Mutating a minibinder against an HTH LytTR-type domain-containing protein

The target is an HTH LytTR-type domain-containing protein from Erysipelotrichales.

Target sequence: MKISIEEVKECEEVEIIIRCPIQNQDINKIIELLEHDSIKLQCKKERDIYQVNIVDIYYIETIDEKTFAYSRDDVYEVSKKLYELEKKLNSHGFIRISKSCLLNLEYLDHIRALLNGKYEATLLNQEKLIISRKYITDFKKAFEG

Starting minibinder: SNYSPDELKFVFDEVYYLLLKRDSVLFNMPDTPEVREAEEELDRKFALRNRYKAKFQRGQLTDEDAEKLIDLYRKLQ

Structure prediction before any mutation:
């Protein structure tokens, strides 16, 4: 990693420039560290309220008008709607894979094409999700890069 | 509970397979409002199976959840 510092009198704020061949999850982690803020979702489990860091969320799914966030060990309810979450989280590696699901690409292991024209996403914890036909093009753009 | 972990693992895999098979049939049908409605219902069933599977993997599947999963399996056969 190469670090260089340029003093510019005209600057009113510090500028940080990251030059990299591709913006991947490692670069996104660096950006998060530099901002000192982590994005958290207010979640509910039973009667308890949690602030859950989005880096711990595998995927978010809506069933029967209720929205759930899935971490390694827990399933949380989220009061926000999926479209609101998509807007907030799209710049943080979450992508819509179906009408009802947002996937965190950080936890994606691999995909394969299915005979029915959909794709199967296998997550790092071996969970399998279906990428709907409507979302495949946008998903491939994000997956590739 | 009424079901062993191995029985539930089998059911999860069978439901997944049966849903994929039905989706393949719908994929080959004409694009009509009736087929679109069936595809939406199938997507709902996938999401429901996934939720039960996620709860199972986290040790949170209830007996009521398991009964609903078995009912889904029976209806798909």
């Amino acid at each position: 990693m190469k670090i260089s510092i340029e003093e510019v009198k005209e600057c009113e704020e510090v500028e940080i420039i990251i030059r990299c061949p591709i913006q991947n999850q490692d670069i996104n982690k660096i950006i998060e560290l530099l901002e000192h803020d982590s994005i958290k979702l207010q979640c509910k489990k039973e009667r308890d309220i949690y602030q859950v860091n989005i880096v711990d969320i595998y995927y978010i799914e809506t069933i029967d008008e209720k929205t759930f966030a899935y971490s390694r060990d827990d399933v949380y309810e989220v009061s926000k709607k999926l479209y609101e979450l998509e807007k907030k989280l799209n710049s943080h590696g979450f992508i819509r894979i179906s009408k009802s699901c947002l996937l965190n690409l950080e936890y994606l292991d691999h995909i394969r094409a299915l005979l029915n024209g959909k794709y199967e996403a296998t997550l790092l914890n071996q969970e399998k999700l279906i990428i709907s036909r409507k979302y495949i093009t946008d998903f491939k753009k994000a997956f590739e890069g | 509970s009424n079901y062993s972990p191995d029985e539930l693992k089998f059911v999860f895999d069978e439901v997944y397979y049966l849903l994929l098979k039905r989706d393949s049939v719908l994929f080959n049908m004409p694009d009509t409002p009736e087929v679109r409605e069936a595809e939406e219902e199938l997507d709902r069933k996938f999401a429901l199976r996934n939720r039960y599977k996620a709860k199972f993997q986290r040790g949170q599947l209830t007996d009521e959840d398991a009964e609903k999963l078995i009912d889904l399996y029976r209806k798909l056969q």

All structures and binding effects described here are computed predictions, not measurements.

The first round tries K53→N in the binder's second helix. Under this mutation, interaction with the target is predicted to be favoured. Neither lysine nor asparagine makes a lasting contact with the target, so the contacts do not explain the gain. N53 is carried forward.

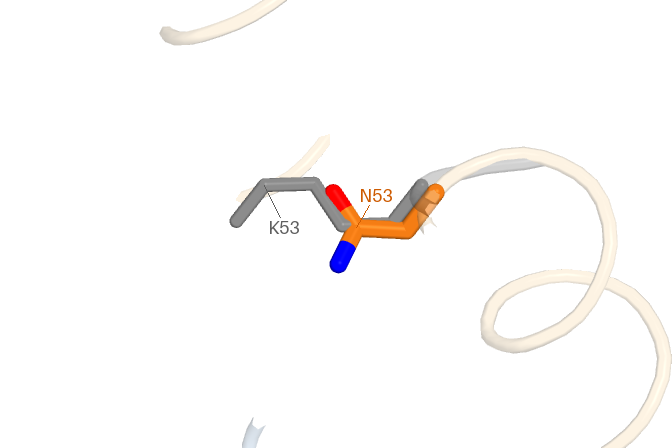
K53→N is shown with the old side chain in gray and the new in orange; target residues, blue in close-ups, are too distant to appear here. Each close-up shows one of several predicted models, with close polar atoms joined by dashes; the text follows the consensus of the predictions, so the two can differ.

When F27→Y is introduced into the first helix of the best design so far, predicted binding is essentially unchanged. Both rings rest against the target's N116 and R133, and the added hydroxyl finds no partner. Elsewhere, binder E40 loses a salt bridge to target K99. F27 stays.

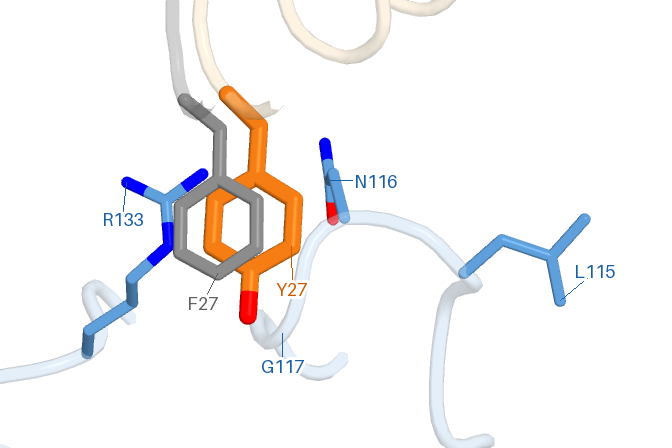
F27→Y is shown beside target residues L115, N116, G117 and R133.

Round three makes R58→S in the second helix, and computed affinity is reduced. The arginine hydrogen bonds to the backbone of target S71, lies against D73 and D74, and forms a salt bridge with E127. Serine keeps only the D73 contact, probably lacking the reach and charge to engage this acidic patch. Binder L20 gains contact with target I130, while binder D43 loses its salt bridge to target K118. R58 is retained.

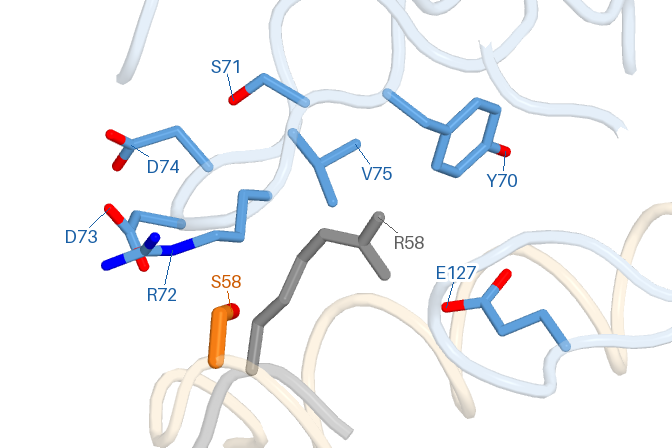
R58→S is shown with target residues Y70 through V75 and E127.

The Q57→N variant, modelled in complex with the target, appears to be a stronger binder. Glutamine at this second-helix position has no steady partner, whereas asparagine hydrogen bonds to target E127. Shortening the side chain by one methylene plausibly places the amide better against the carboxylate. N57 joins N53 in the best design so far.

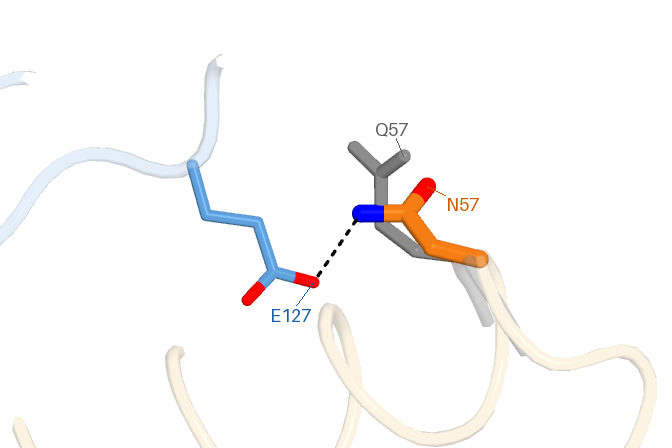
Q57→N is shown beside target residue E127.

Variant S24→T, assessed against the target, gives no change in predicted affinity. Serine and threonine both only graze target N116 from the first helix, so the extra methyl group seems to have little to press against. S24 stays.

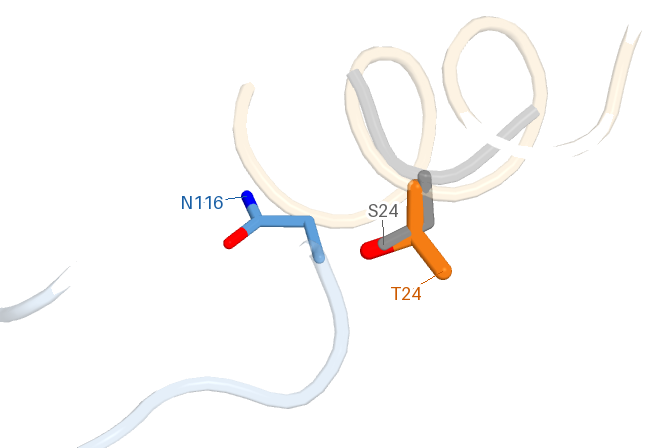
S24→T is shown beside target residue N116.

Under L20→S, also in the first helix, interaction is expected to be strongly disfavoured. Leucine only brushes the target's L114, N116 and I130, but serine loses even these contacts, and binder Y16 no longer rests on target K128. The size of the loss suggests that leucine covers nonpolar surface or supports its neighbours more than its light contacts imply. L20 is retained.

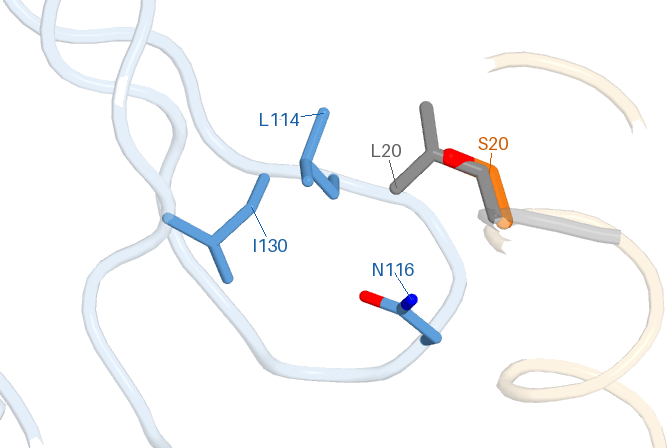
L20→S is shown with target residues L114, N116 and I130.

When R58→N is introduced in round seven, modelled binding is weakened. Asparagine touches target D73 and hydrogen bonds to its backbone, but gives up arginine's contacts with S71, D74 and E127. Binder N57 also loses its bond to target E127, and binder K55 its contact with target V75, although binder R51 now meets target Y70. Two short, neutral replacements point to a need for length, positive charge or both, and R58 stays.

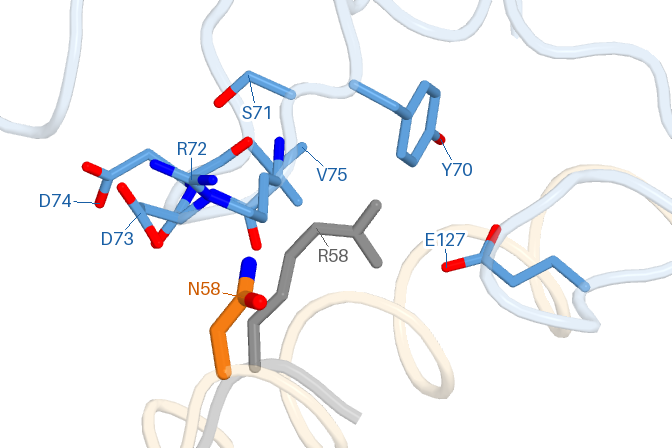
R58→N is shown with target residues Y70 through V75 and E127.

Predicted affinity after K55→R, in the second helix, is unchanged. Lysine lies against target V75, while arginine only skims it. The charge is conserved, and loosening this contact apparently costs little. The mutation is not kept.

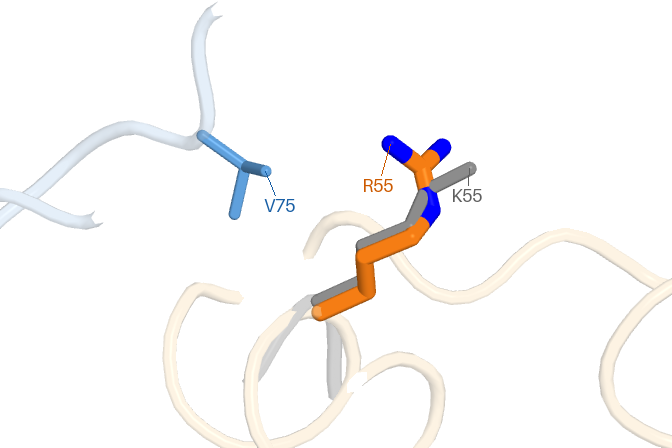
K55→R is shown beside target residue V75.

The D23→L variant, modelled with the target, appears to be a far weaker binder. From the first helix, aspartate hydrogen bonds to target N116 and forms a salt bridge with K118. Leucine still touches K118 but can make neither polar bond, the likely source of the loss. Binder F27, R44 and K55 also lose their respective contacts with target R133, D64 and V75, and a new bond from binder R58 to the backbone of target R72 does not compensate. D23 is retained.

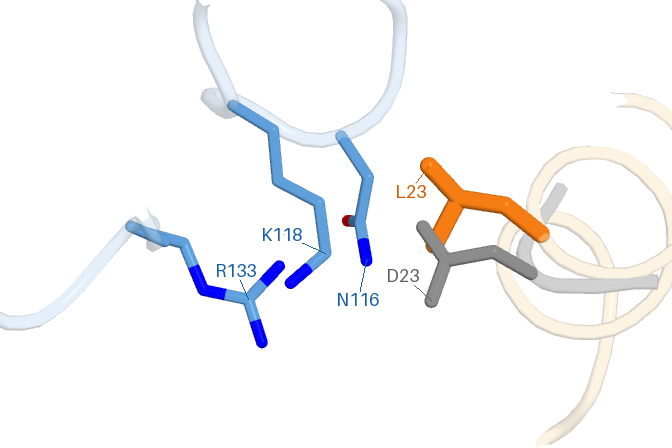
D23→L is shown with target residues N116, K118 and R133.

Variant R51→Y, assessed in round ten, gives a large gain in predicted affinity. Arginine at this second-helix position lies on the target's I63 and F68. Tyrosine keeps both contacts and adds target V75, while binder R44 settles against target D64. The patch formed by I63, F68 and V75 is hydrophobic and probably prefers a well-fitting, uncharged side chain to a charged one. Y51 is carried forward with N53 and N57.

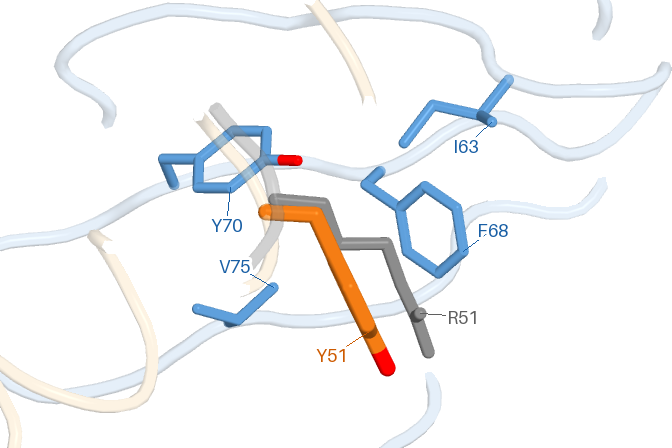
R51→Y is shown with target residues I63, F68, Y70 and V75.

Under F27→Y, now tried on this updated design, interaction is predicted to be unaffected. Either ring again sits against target N116 and R133, so the site seems indifferent to the hydroxyl. F27 stays.

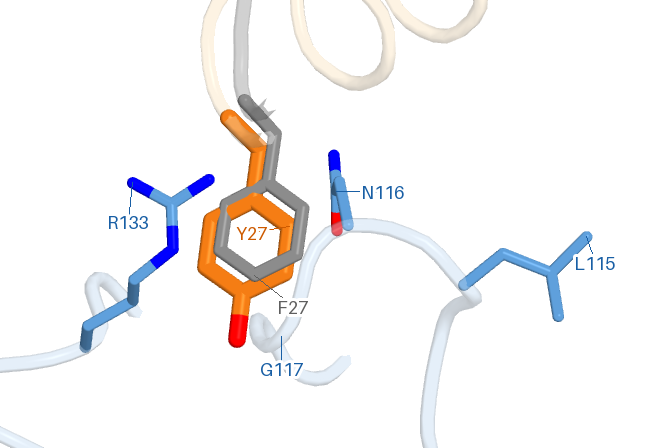
F27→Y is shown with target residues L115, N116, G117 and R133.

When S24→T is likewise reintroduced, computed binding is left essentially unchanged. Serine grazes target N116 and threonine also reaches L115, but these contacts are apparently too faint to matter. S24 stays.

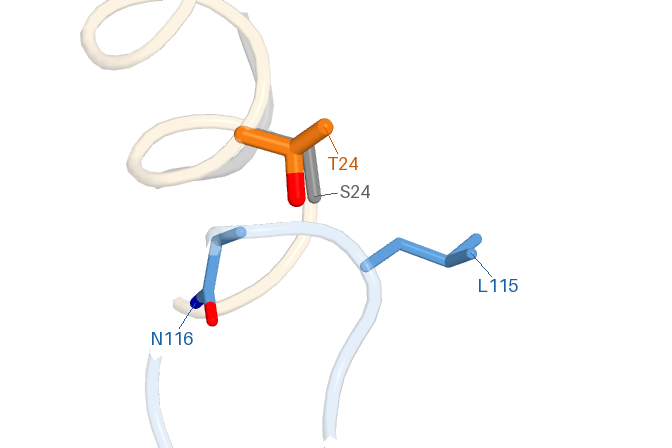
S24→T is shown beside target residues L115 and N116.

Predicted affinity after Y51→I is greatly reduced. Isoleucine keeps target I63 and F68 but exchanges V75 for Y70. Binder R44 and A47 lose their packing against target D64 and I63, respectively, although binder D23 gains a salt bridge to target R133 and binder Q60 meets target V75. Hydrophobicity alone seems insufficient: isoleucine branches next to the backbone, which may alter how the helix sits on the target. Y51 is retained.

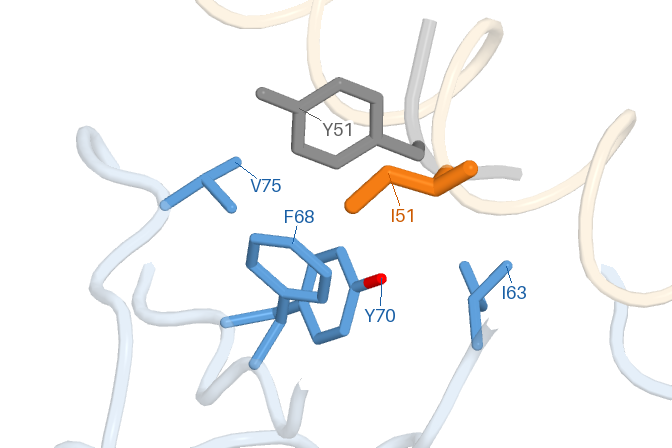
Y51→I is shown with target residues I63, F68, Y70 and V75.

The L42→V variant, modelled in the complex, seems no different as a binder. Neither side chain at this second-helix position holds a contact with the target. Binder E40 gains a salt bridge to target K99, and binder R58 a hydrogen bond to the backbone of target R72, without evident benefit. L42 stays.

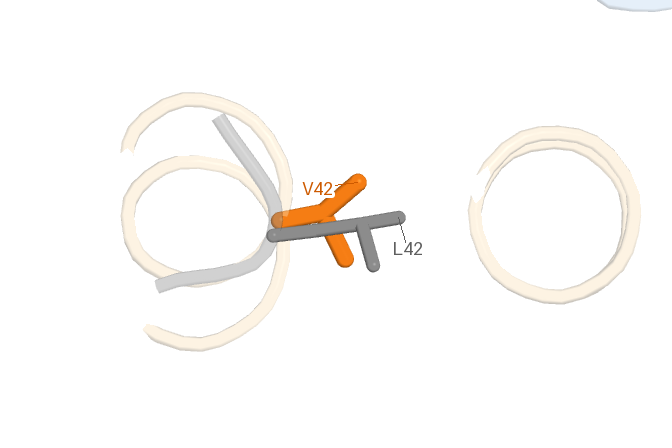
L42→V is shown with no target residue near enough to draw.

Variant D31→E, assessed against the target, gives no change in computed affinity. The position lies in a binder loop, where neither acidic side chain steadily engages the target. The mutation is not kept.

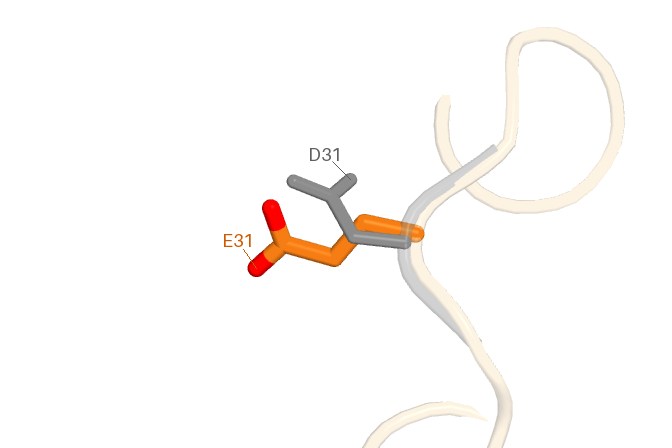
D31→E is shown with no target residue close enough to appear.

Under Y51→L, interaction is expected to be unaffected. Leucine contacts target I63, F68 and Y70, where tyrosine contacts I63, F68 and V75, so an aromatic ring appears dispensable. Isoleucine touches the same residues as leucine yet fares far worse, which suggests that side-chain shape matters more here than the identity of the partners. With no predicted gain, Y51 stays.

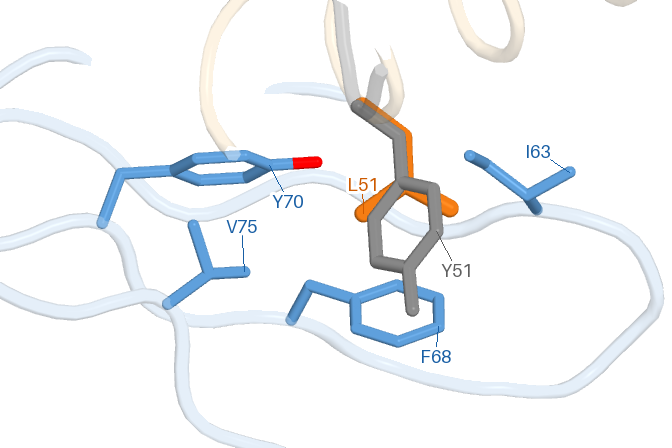
Y51→L is shown with target residues I63, F68, Y70 and V75.

The best design overall is R51→Y/K53→N/Q57→N. It is predicted to bind far better than the starting design, and its interface is modelled with confidence.

Final sequence: SNYSPDELKFVFDEVYYLLLKRDSVLFNMPDTPEVREAEEELDRKFALRNYYNAKFNRGQLTDEDAEKLIDLYRKLQ

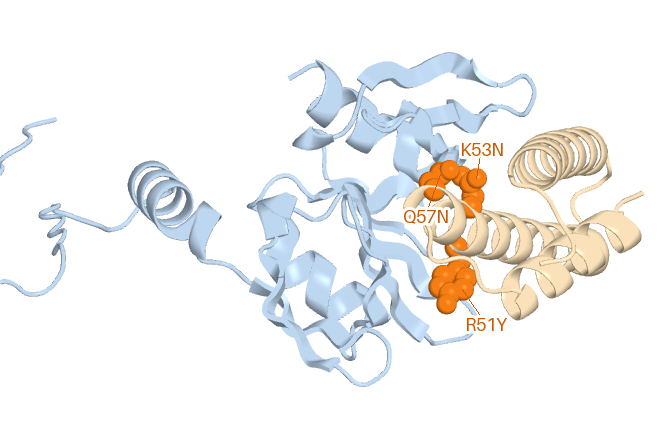
The whole final complex is shown with the target in pale blue, the binder in pale orange and the side chains changed by R51→Y/K53→N/Q57→N as orange spheres.

Against this target, the predictions favour a well-fitted hydrophobic contact flanked by specific polar bonds. At binder position 51, tyrosine or leucine suits the patch around target I63 and F68, while arginine and isoleucine fare much worse. Near the end of the second helix, the predictions favour asparagine at 57 and a long, positive arginine at 58, both engaging target E127. In the first helix they favour aspartate at 23 for target N116 and K118, and leucine at 20 near target L114 and I130. Either phenylalanine or tyrosine serves at 27.

Other binder residues share the modelled interface, although no round tests them. Y16 and F46 lie on target I130, and A47 and A54 meet target I63 and Y70, respectively. Binder D43 and R44 form salt bridges with target K118 and D64, while binder Y16, N50 and Q60 add hydrogen bonds. Asparagine at 53 is favoured for reasons the contacts do not reveal, and the conservative mutations tried at 24, 31, 42 and 55 make little predicted difference. The changes to avoid, on these predictions, are serine at 20, a nonpolar replacement for D23, isoleucine at 51 and a short, neutral side chain at 58.